The target is a bacterial threonine synthase, possibly just one domain of it: MKLVLCLHCQDLFNLALEEKSCRCGLTKGKYINQLHAIYSGEHAMPLGFANSSLIKAIQNQPKEGLGETFTAFIIPRECATFVKED

The starting design is a 93-residue minibinder: SKLKEFLENRKDDILSGETKFRILLDSVSGRTVYLQKLADSDAGIADVDIFVDDGEEINYDSFLLSEDTDAEAVMREALSLFLTDDEVDELFQ

The two are predicted to dock like this:
Amino acid sequence: MKLVLCLHCQDLFNLALEEKSCRCGLTKGKYINQLHAIYSGEHAMPLGFANSSLIKAIQNQPKEGLGETFTAFIIPRECATFVKED
Amino acid sequence: SKLKEFLENRKDDILSGETKFRILLDSVSGRTVYLQKLADSDAGIADVDIFVDDGEEINYDSFLLSEDTDAEAVMREALSLFLTDDEVDELFQ
């Protein structure tokens, strides 16, 4: 799934067709069609969660400790389907 | 193909939000292509990952799927980021 982290307020949210804003209002993001997304804000960090890795970690949630790991991607500045708008 | 079978037979399972499943798709070139949903982006809109695993790296993108989405068109565009046109065409045979 495509997500944006605001490094200012530490809010993390997944993207939808309707624009979402972080808690502090400085970071925004949306899909502009079913594949392409945009985000904005000088504190914005685009992320991707690997759904398969996350599902496995959730299903094997430990009863104690620091938790299970899962795969996330830091999306590069040059990405055809997830573009920064400033 | 397994991807065509998914479009015809299993799209409703993804859209219901009750099934978290992986659809395994094979391609000619030793690459593994698969879909994985975790959650909905919004009511009736599935947030779906598409993965291409070439044995060394996993390439992925995410797209939205609703009842009205031209799912084949969206998947072809996403796959063409990682696969040739011939490889994409083979997956949809």
């Amino acid at each position: 799934m495509k997500l944006v982290l605001c490094l200012h307020c530490q809010d993390l949210f997944n993207l939808a067709l309707e624009e979402k804003s972080c808690r502090c209002g400085l970071t925004k993001g949306k899909y502009i069609n079913q594949l392409h997304a945009i985000y904005s804000g000088e504190h914005a960090m685009p992320l991707g969660f690997a759904n398969s890795s996350l599902i496995k970690a959730i299903q094997n949630q430990p009863k104690e400790g620091l938790g299970e790991t899962f795969t996330a991607f830091i999306i590069p500045r040059e990405c055809a389907t997830f573009v920064k708008e400033d | 193909s397994k991807l065509k079978e998914f479009l015809e037979n299993r799209k409703d399972d993804i859209l219901s939000g009750e099934t978290k499943f992986r659809i395994l798709l094979d391609s000619v070139s030793g690459r593994t292509v698969y879909l994985q949903k975790l959650a909905d982006s919004d009511a009736g809109i599935a947030d779906v990952d598409i993965f291409v695993d070439d044995g060394e790296e996993i390439n992925y993108d995410s797209f939205l799927l609703s009842e009205d989405t031209d799912a084949e068109a969206v998947m072809r565009e996403a796959l063409s980021l990682f696969l040739t046109d011939d490889e994409v065409d083979e997956l949809f045979q």

The site on the target includes the chain's beginning (Met1, Lys2), loops around Leu17 and Gln34, and a stretch running from Gly48 into a helix bearing Asn51, Ser52 and Ile55. The binder meets it mainly with its strands and nearby loops. All structures and outcomes here come from computational prediction, with nothing measured. Each round changes the current lead, the best binder so far.

## Round 1: position 62

Problem: Binder Ser62 rests against target Met1 and hydrogen-bonds to its backbone. What follows from changing serine 62 to glycine?

Solution: The change is disfavored by the calculation. Glycine keeps a backbone hydrogen bond to target Lys2 but loses both Met1 contacts, suggesting that even this small side chain matters.

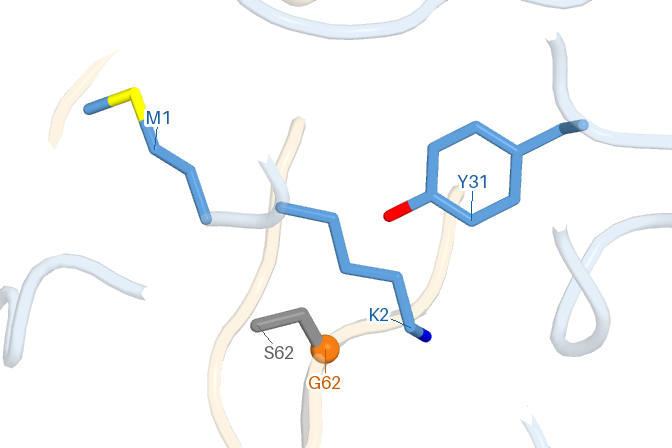
Serine 62 to glycine, with the old side chain gray, the new residue orange, and target Met1, Lys2 and Tyr31 blue. Throughout, dashed lines are the polar contacts of just the one model drawn; a bond that most other predictions lack is treated as absent in the text.

## Round 2: positions 36, 61 and 71

Problem: Binder Gln36 touches target Asn51, Ser52 and Ile55, Asp61 engages target Lys2 and Thr81, and Ala71 has no steady partner. What about glutamine 36 to aspartate, aspartate 61 to glutamate and alanine 71 to isoleucine?

Solution: The calculation disfavors the trio. Asp36 contacts only target Ser52, Glu61 adds target Leu35, and binder Leu64 loses some packing. No single change can be blamed.

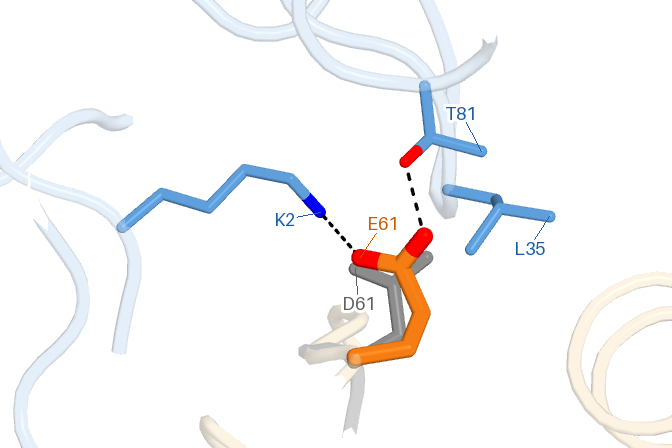
Aspartate 61 to glutamate, with target Lys2, Leu35 and Thr81.

## Round 3: positions 18, 20 and 49

Problem: Binder Glu18 makes no lasting contact, Lys20 lies against target Ile55, and Asp49 hydrogen-bonds to target Met1 and Asn51. How do glutamate 18 to lysine, lysine 20 to methionine and aspartate 49 to glutamate fare?

Solution: Together they are disfavored. Met20 and Glu49 retain the old partners, but binder Gln36 and Ser41 lose hydrogen bonds, perhaps because the fit shifts.

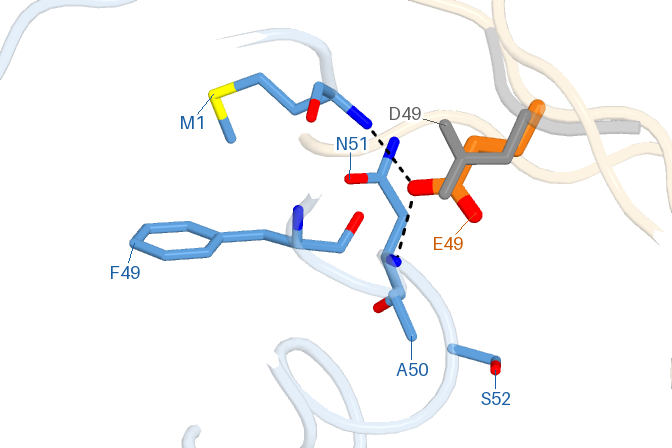
Aspartate 49 to glutamate, with target Met1, Ala50 and Asn51.

## Round 4: positions 20, 36 and 50

Problem: Binder Lys20 and Gln36 both meet the target helix, while Ile50 has no steady contact. What comes of lysine 20 to methionine, glutamine 36 to aspartate and isoleucine 50 to valine?

Solution: This set is favored by the calculation, and all three changes enter the current lead. Met20 spreads across target Ile55, Ile58 and Gln59, and Asp36 keeps glutamine's contacts. A flexible, nonpolar methionine plausibly suits those isoleucines, though its contribution is not isolated.

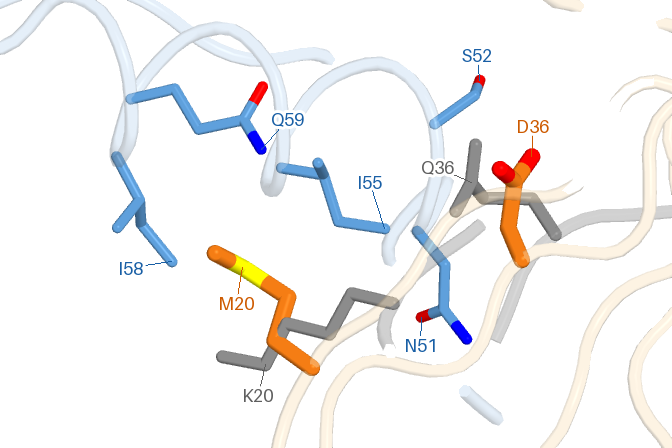
Glutamine 36 to aspartate and lysine 20 to methionine, with target Asn51, Ser52, Ile55, Ile58 and Gln59.

## Round 5: positions 41, 47 and 51

Problem: Binder Ser41 hydrogen-bonds to the backbone of target Leu15, while Asp47 and Phe51 touch target Met1 and Ser52, respectively. What if we change serine 41 to histidine, aspartate 47 to glutamate and phenylalanine 51 to leucine?

Solution: The result is disfavored. Glu47 gains a hydrogen bond to the backbone of target Lys2, but His41 finds no steady partner and Leu51 only grazes Ser52. The losses may outweigh the gain.

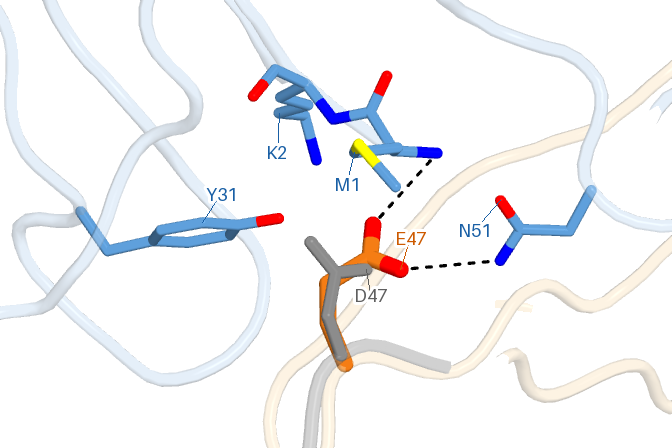
Aspartate 47 to glutamate, with target Met1, Lys2, Tyr31 and Asn51.

## Round 6: position 49

Problem: Binder Asp49 hydrogen-bonds to the target backbone at Met1 and Asn51. What does aspartate 49 to glutamate do alone?

Solution: The calculation strongly disfavors it. Glu49 keeps those bonds and adds target Ala50, yet binder Asp36, Ser41 and Tyr60 lose contacts. The charge is the same, so the extra length probably disturbs a close fit.

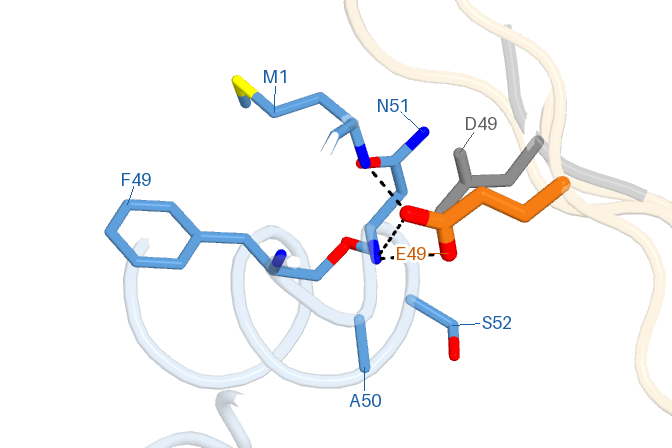
Aspartate 49 to glutamate, beside target Met1 and Phe49 through Ser52.

## Round 7: position 64

Problem: Binder Leu64 nestles among target Ala16, Leu17, Tyr31 and Gln34, pairing its backbone with that of Gln34. How does leucine 64 to glycine fare?

Solution: It is heavily disfavored. The backbone hydrogen bond survives, but the packing disappears. Leucine likely supplies important nonpolar bulk, and glycine may also loosen the strand.

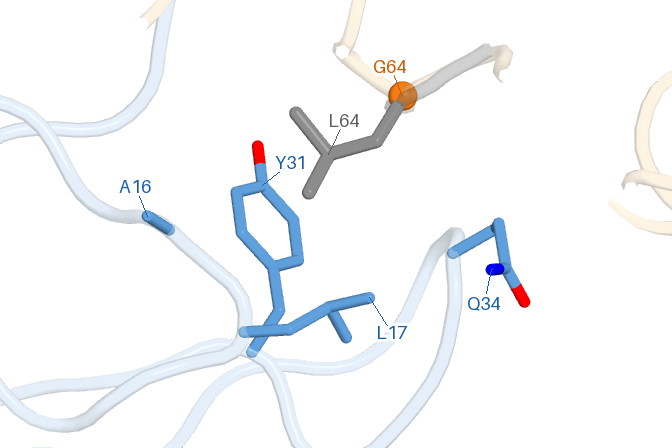
Leucine 64 to glycine, with target Ala16, Leu17, Tyr31 and Gln34.

## Round 8: positions 2, 22 and 51

Problem: The binder's own Lys2 has no steady partner, Arg22 sits near the similarly charged target Lys56, and Phe51 touches target Ser52. What about lysine 2 to arginine, arginine 22 to threonine and phenylalanine 51 to glutamate?

Solution: The combination is strongly disfavored. The binder can no longer be placed reliably, so there are no new contacts to interpret.

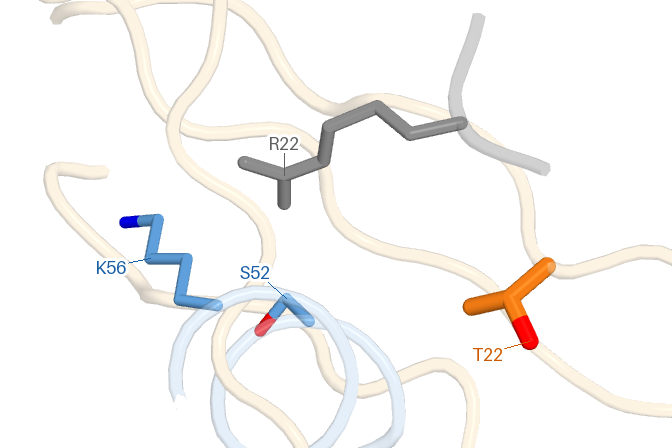
Arginine 22 to threonine, overlaid on the current lead's pose, with target Ser52 and Lys56.

## Round 9: position 51

Problem: Binder Phe51, on the third strand, lies against target Ser52. What happens with phenylalanine 51 to glutamate by itself?

Solution: The calculation disfavors it by a wide margin, and the binder's placement is again uncertain. This change could suffice to explain the previous round. Trading an aromatic ring for a charge may disrupt the interface or the binder's fold.

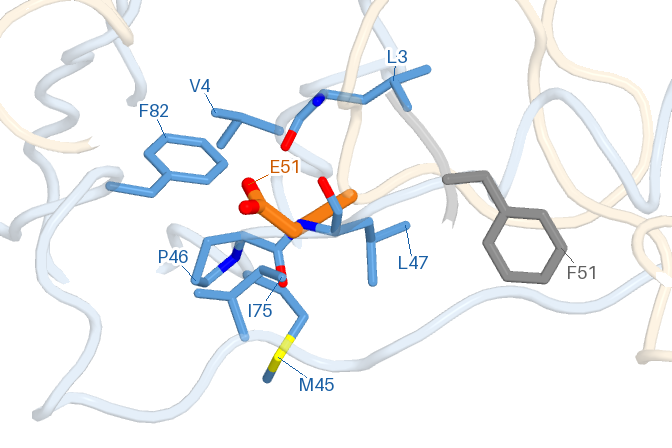
Phenylalanine 51 to glutamate, overlaid on the current lead's pose, with target residues including Leu3, Val4, Leu47 and Phe82.

## Round 10: positions 20, 32 and 36

Problem: Binder Met20 and Asp36 lie along the target helix, and Thr32 makes no lasting contact. What results from methionine 20 to lysine, threonine 32 to glutamate and aspartate 36 to glutamine?

Solution: This partial reversal is strongly disfavored. Gln36 keeps the same partners, while Lys20 and Glu32 have no steady ones. Losing methionine's packing may contribute, but the three effects cannot be separated.

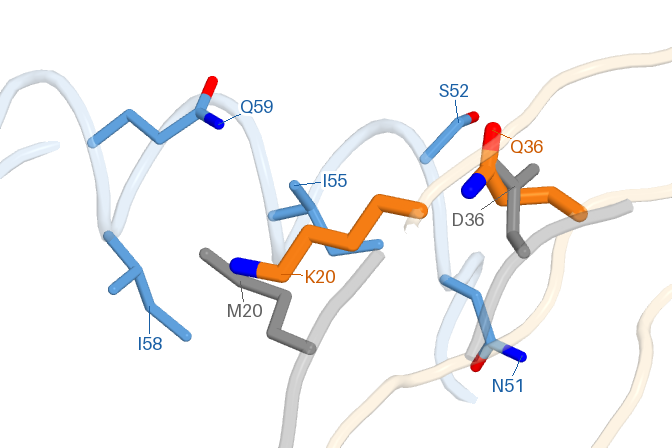
Aspartate 36 to glutamine and methionine 20 to lysine, with target Asn51, Ser52, Ile55, Ile58 and Gln59.

## Round 11: position 61

Problem: Binder Asp61 forms a salt bridge with target Lys2 and a hydrogen bond with target Thr81. What does aspartate 61 to glutamate do alone?

Solution: The calculation favors it, and Glu61 joins the current lead. It preserves both interactions and also reaches target Leu35, so the added length probably helps. Elsewhere, binder Arg22 gains target Ser52 and Ile55 as Met20 leaves Ile55. In round 2, the accompanying changes or the different background evidently hid this benefit.

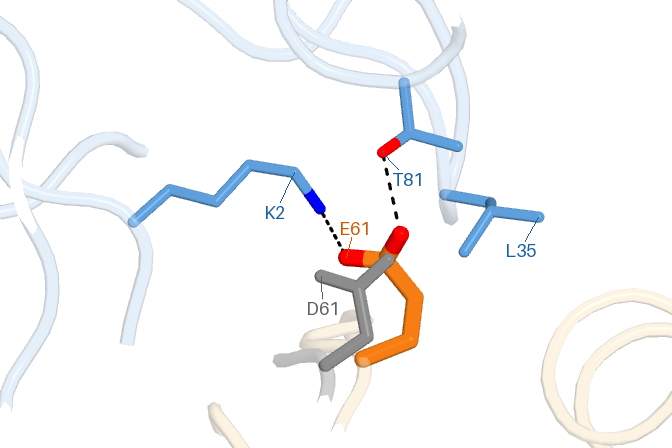
Aspartate 61 to glutamate, beside target Lys2, Leu35 and Thr81.

## Round 12: position 22

Problem: Binder Arg22 now hydrogen-bonds to target Ser52 and leans on target Ile55. What about arginine 22 to threonine?

Solution: Threonine is sharply disfavored. It loses the hydrogen bond and only brushes Ile55, apparently lacking arginine's reach.

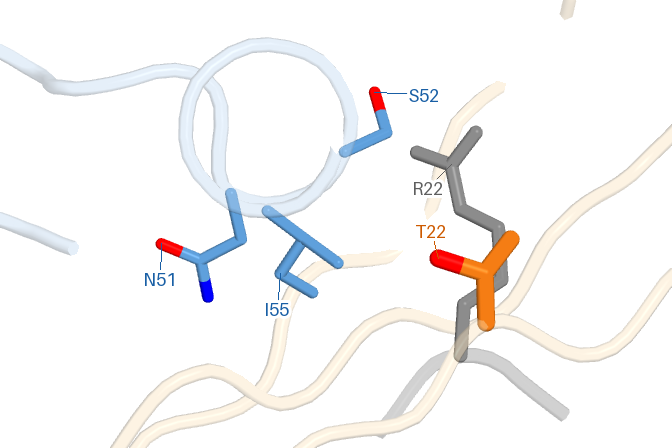
Arginine 22 to threonine, with target Asn51, Ser52 and Ile55.

## Round 13: positions 47, 58 and 60

Problem: Binder Asp47 touches target Met1, and Ile58 touches target Ala50 and Phe73. Binder Tyr60 lies on target Phe49, Asn51 and Phe73, hydrogen-bonding to the Phe49 backbone. How do aspartate 47 to glutamate, isoleucine 58 to valine and tyrosine 60 to phenylalanine fare?

Solution: They are strongly disfavored by the calculation. Glu47 adds hydrogen bonds to target Lys2 and Tyr31, but Val58 loses Ala50 and Phe60 loses the bond to Phe49. The missing hydroxyl is one possible cause, untested alone.

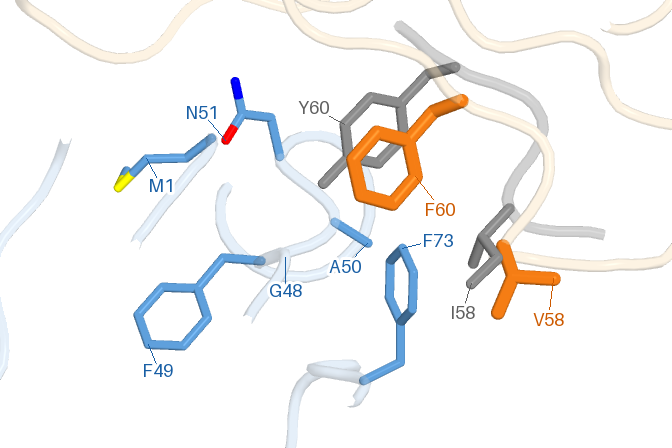
Tyrosine 60 to phenylalanine and isoleucine 58 to valine, with target Gly48 through Asn51 and Phe73.

## Round 14: position 66

Problem: Binder Ser66 sits in a loop without steady target contact. What does serine 66 to threonine bring?

Solution: The calculation is essentially indifferent, and the current lead keeps serine. Thr66 just skims target Leu17, probably too lightly to matter.

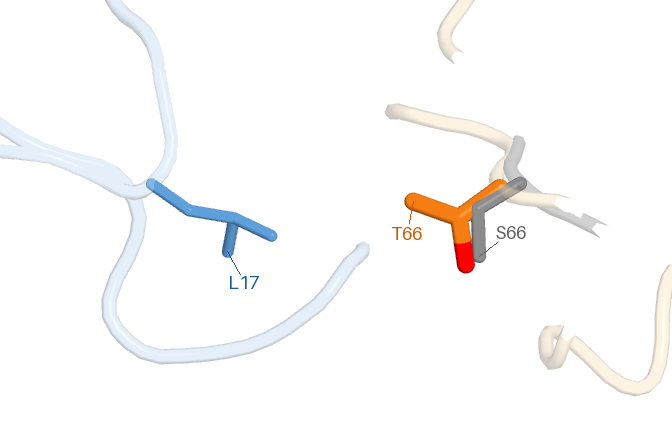
Serine 66 to threonine, with target Leu17.

## Round 15: positions 5, 49 and 71

Problem: Binder Glu5 and Ala71 lie in helices without steady partners, while Asp49 hydrogen-bonds to target Met1 and Asn51. What follows from glutamate 5 to arginine, aspartate 49 to glutamate and alanine 71 to isoleucine?

Solution: The set is disfavored. Glu49 again adds target Ala50, while binder Asp36 and Leu38 lose contacts with Asn51. This fits the idea that glutamate is too long here, although the other changes may contribute.

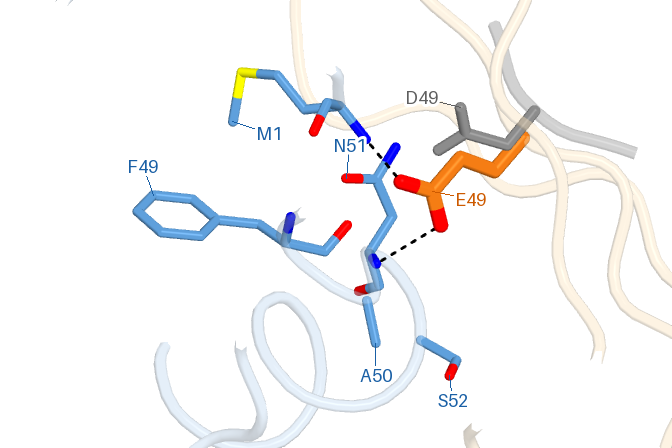
Aspartate 49 to glutamate, near target Met1, Ala50 and Asn51.

## Round 16: position 5

Problem: Binder Glu5, in the first helix, has no lasting target contact. What does glutamate 5 to arginine do alone?

Solution: It is strongly disfavored. Arg5 has no steady partner either, and the contact shifts elsewhere offer no clear explanation. The previous trio included this change yet lost less ground, so predicted effects need not add up.

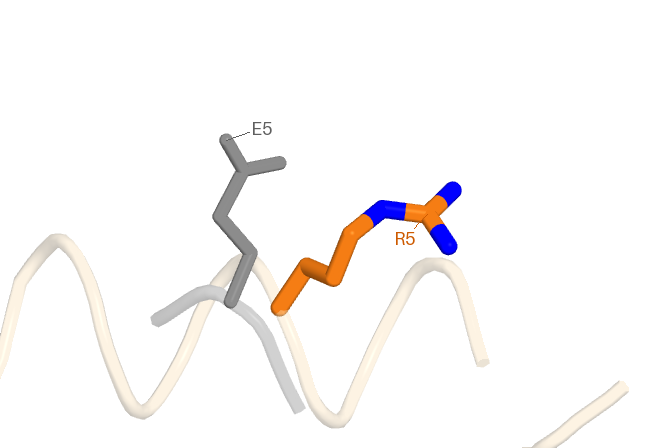
Glutamate 5 to arginine, with no target residue near enough to draw.

## Round 17: positions 41, 68 and 73

Problem: In the current lead, binder Ser41, Asp68 and Ala73 all lack steady target contacts. What about serine 41 to alanine, aspartate 68 to glutamate and alanine 73 to glutamate?

Solution: The calculation heavily disfavors them. Ala41 grazes target Asn14, Leu15 and Ala16, while binder Arg22 and Asp36 rearrange their contacts with the target helix. Why the penalty is so large remains unclear.

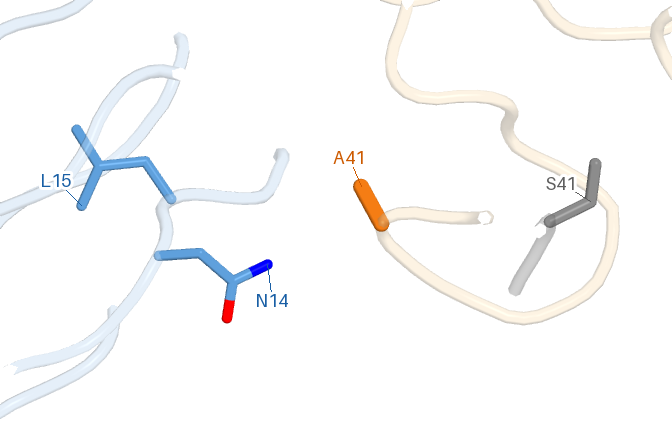
Serine 41 to alanine, with the earlier binder overlaid on the new pose beside target Asn14 and Leu15.

## Round 18: position 78

Problem: Binder Ala78, in the second helix, only just reaches target Leu35. How does alanine 78 to methionine fare?

Solution: Methionine is disfavored by a large margin. It does settle against Leu35, but binder Arg22, Asp36 and Ile58 lose contacts elsewhere. Its bulk may nudge the binder out of position.

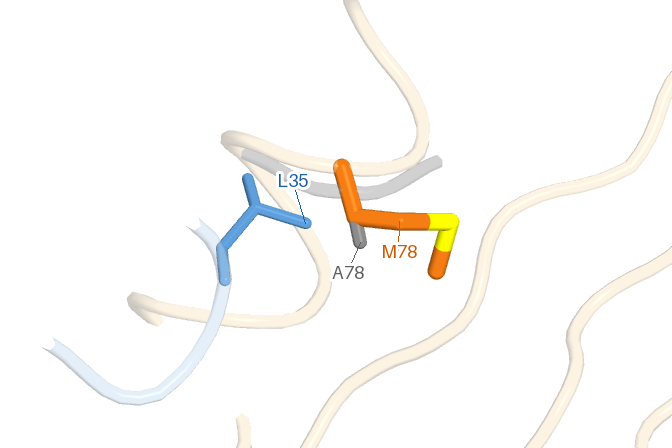
Alanine 78 to methionine, with target Leu35.

## What the target wants

The best design overall comes from round 11 and is strongly favored over the start. It carries lysine 20 to methionine, glutamine 36 to aspartate, isoleucine 50 to valine and aspartate 61 to glutamate. Its interface is confidently predicted, though real binding is unknown.

Its sequence is: SKLKEFLENRKDDILSGETMFRILLDSVSGRTVYLDKLADSDAGIADVDVFVDDGEEINYESFLLSEDTDAEAVMREALSLFLTDDEVDELFQ

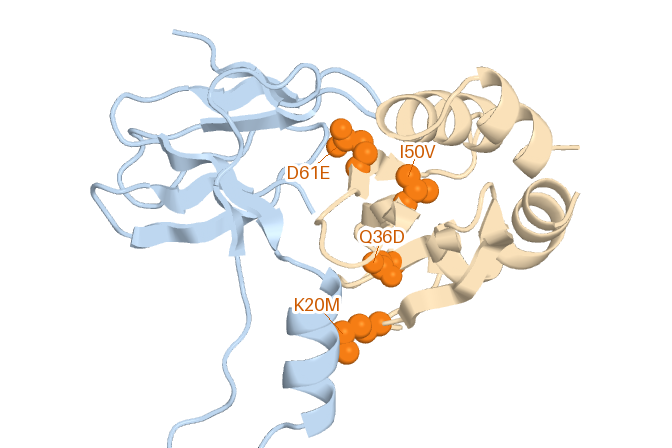
The final complex, with the target pale blue, the binder pale orange and the side chains that differ from the start as orange spheres.

Around target Met1 and Lys2, the predictions favor polar binder side chains of particular lengths: a short aspartate at 49, a serine at 62 and a longer glutamate at 61. They also favor nonpolar bulk at binder 64, where leucine meets target Leu17 and Tyr31. The preferred design covers target Phe73 with Ile58 and Tyr60, the tyrosine also hydrogen-bonding to the target backbone.

Along the target helix, the predictions favor a long, hydrogen-bonding arginine at binder 22, with methionine at 20 and aspartate at 36, the last two supported only in combination.

They weigh against glycine at binder 62 or 64, glutamate in place of Asp49 or Phe51, threonine at 22, methionine at 78 and arginine at 5. An added contact does not ensure a better prediction, and a position without contacts is not necessarily free to change.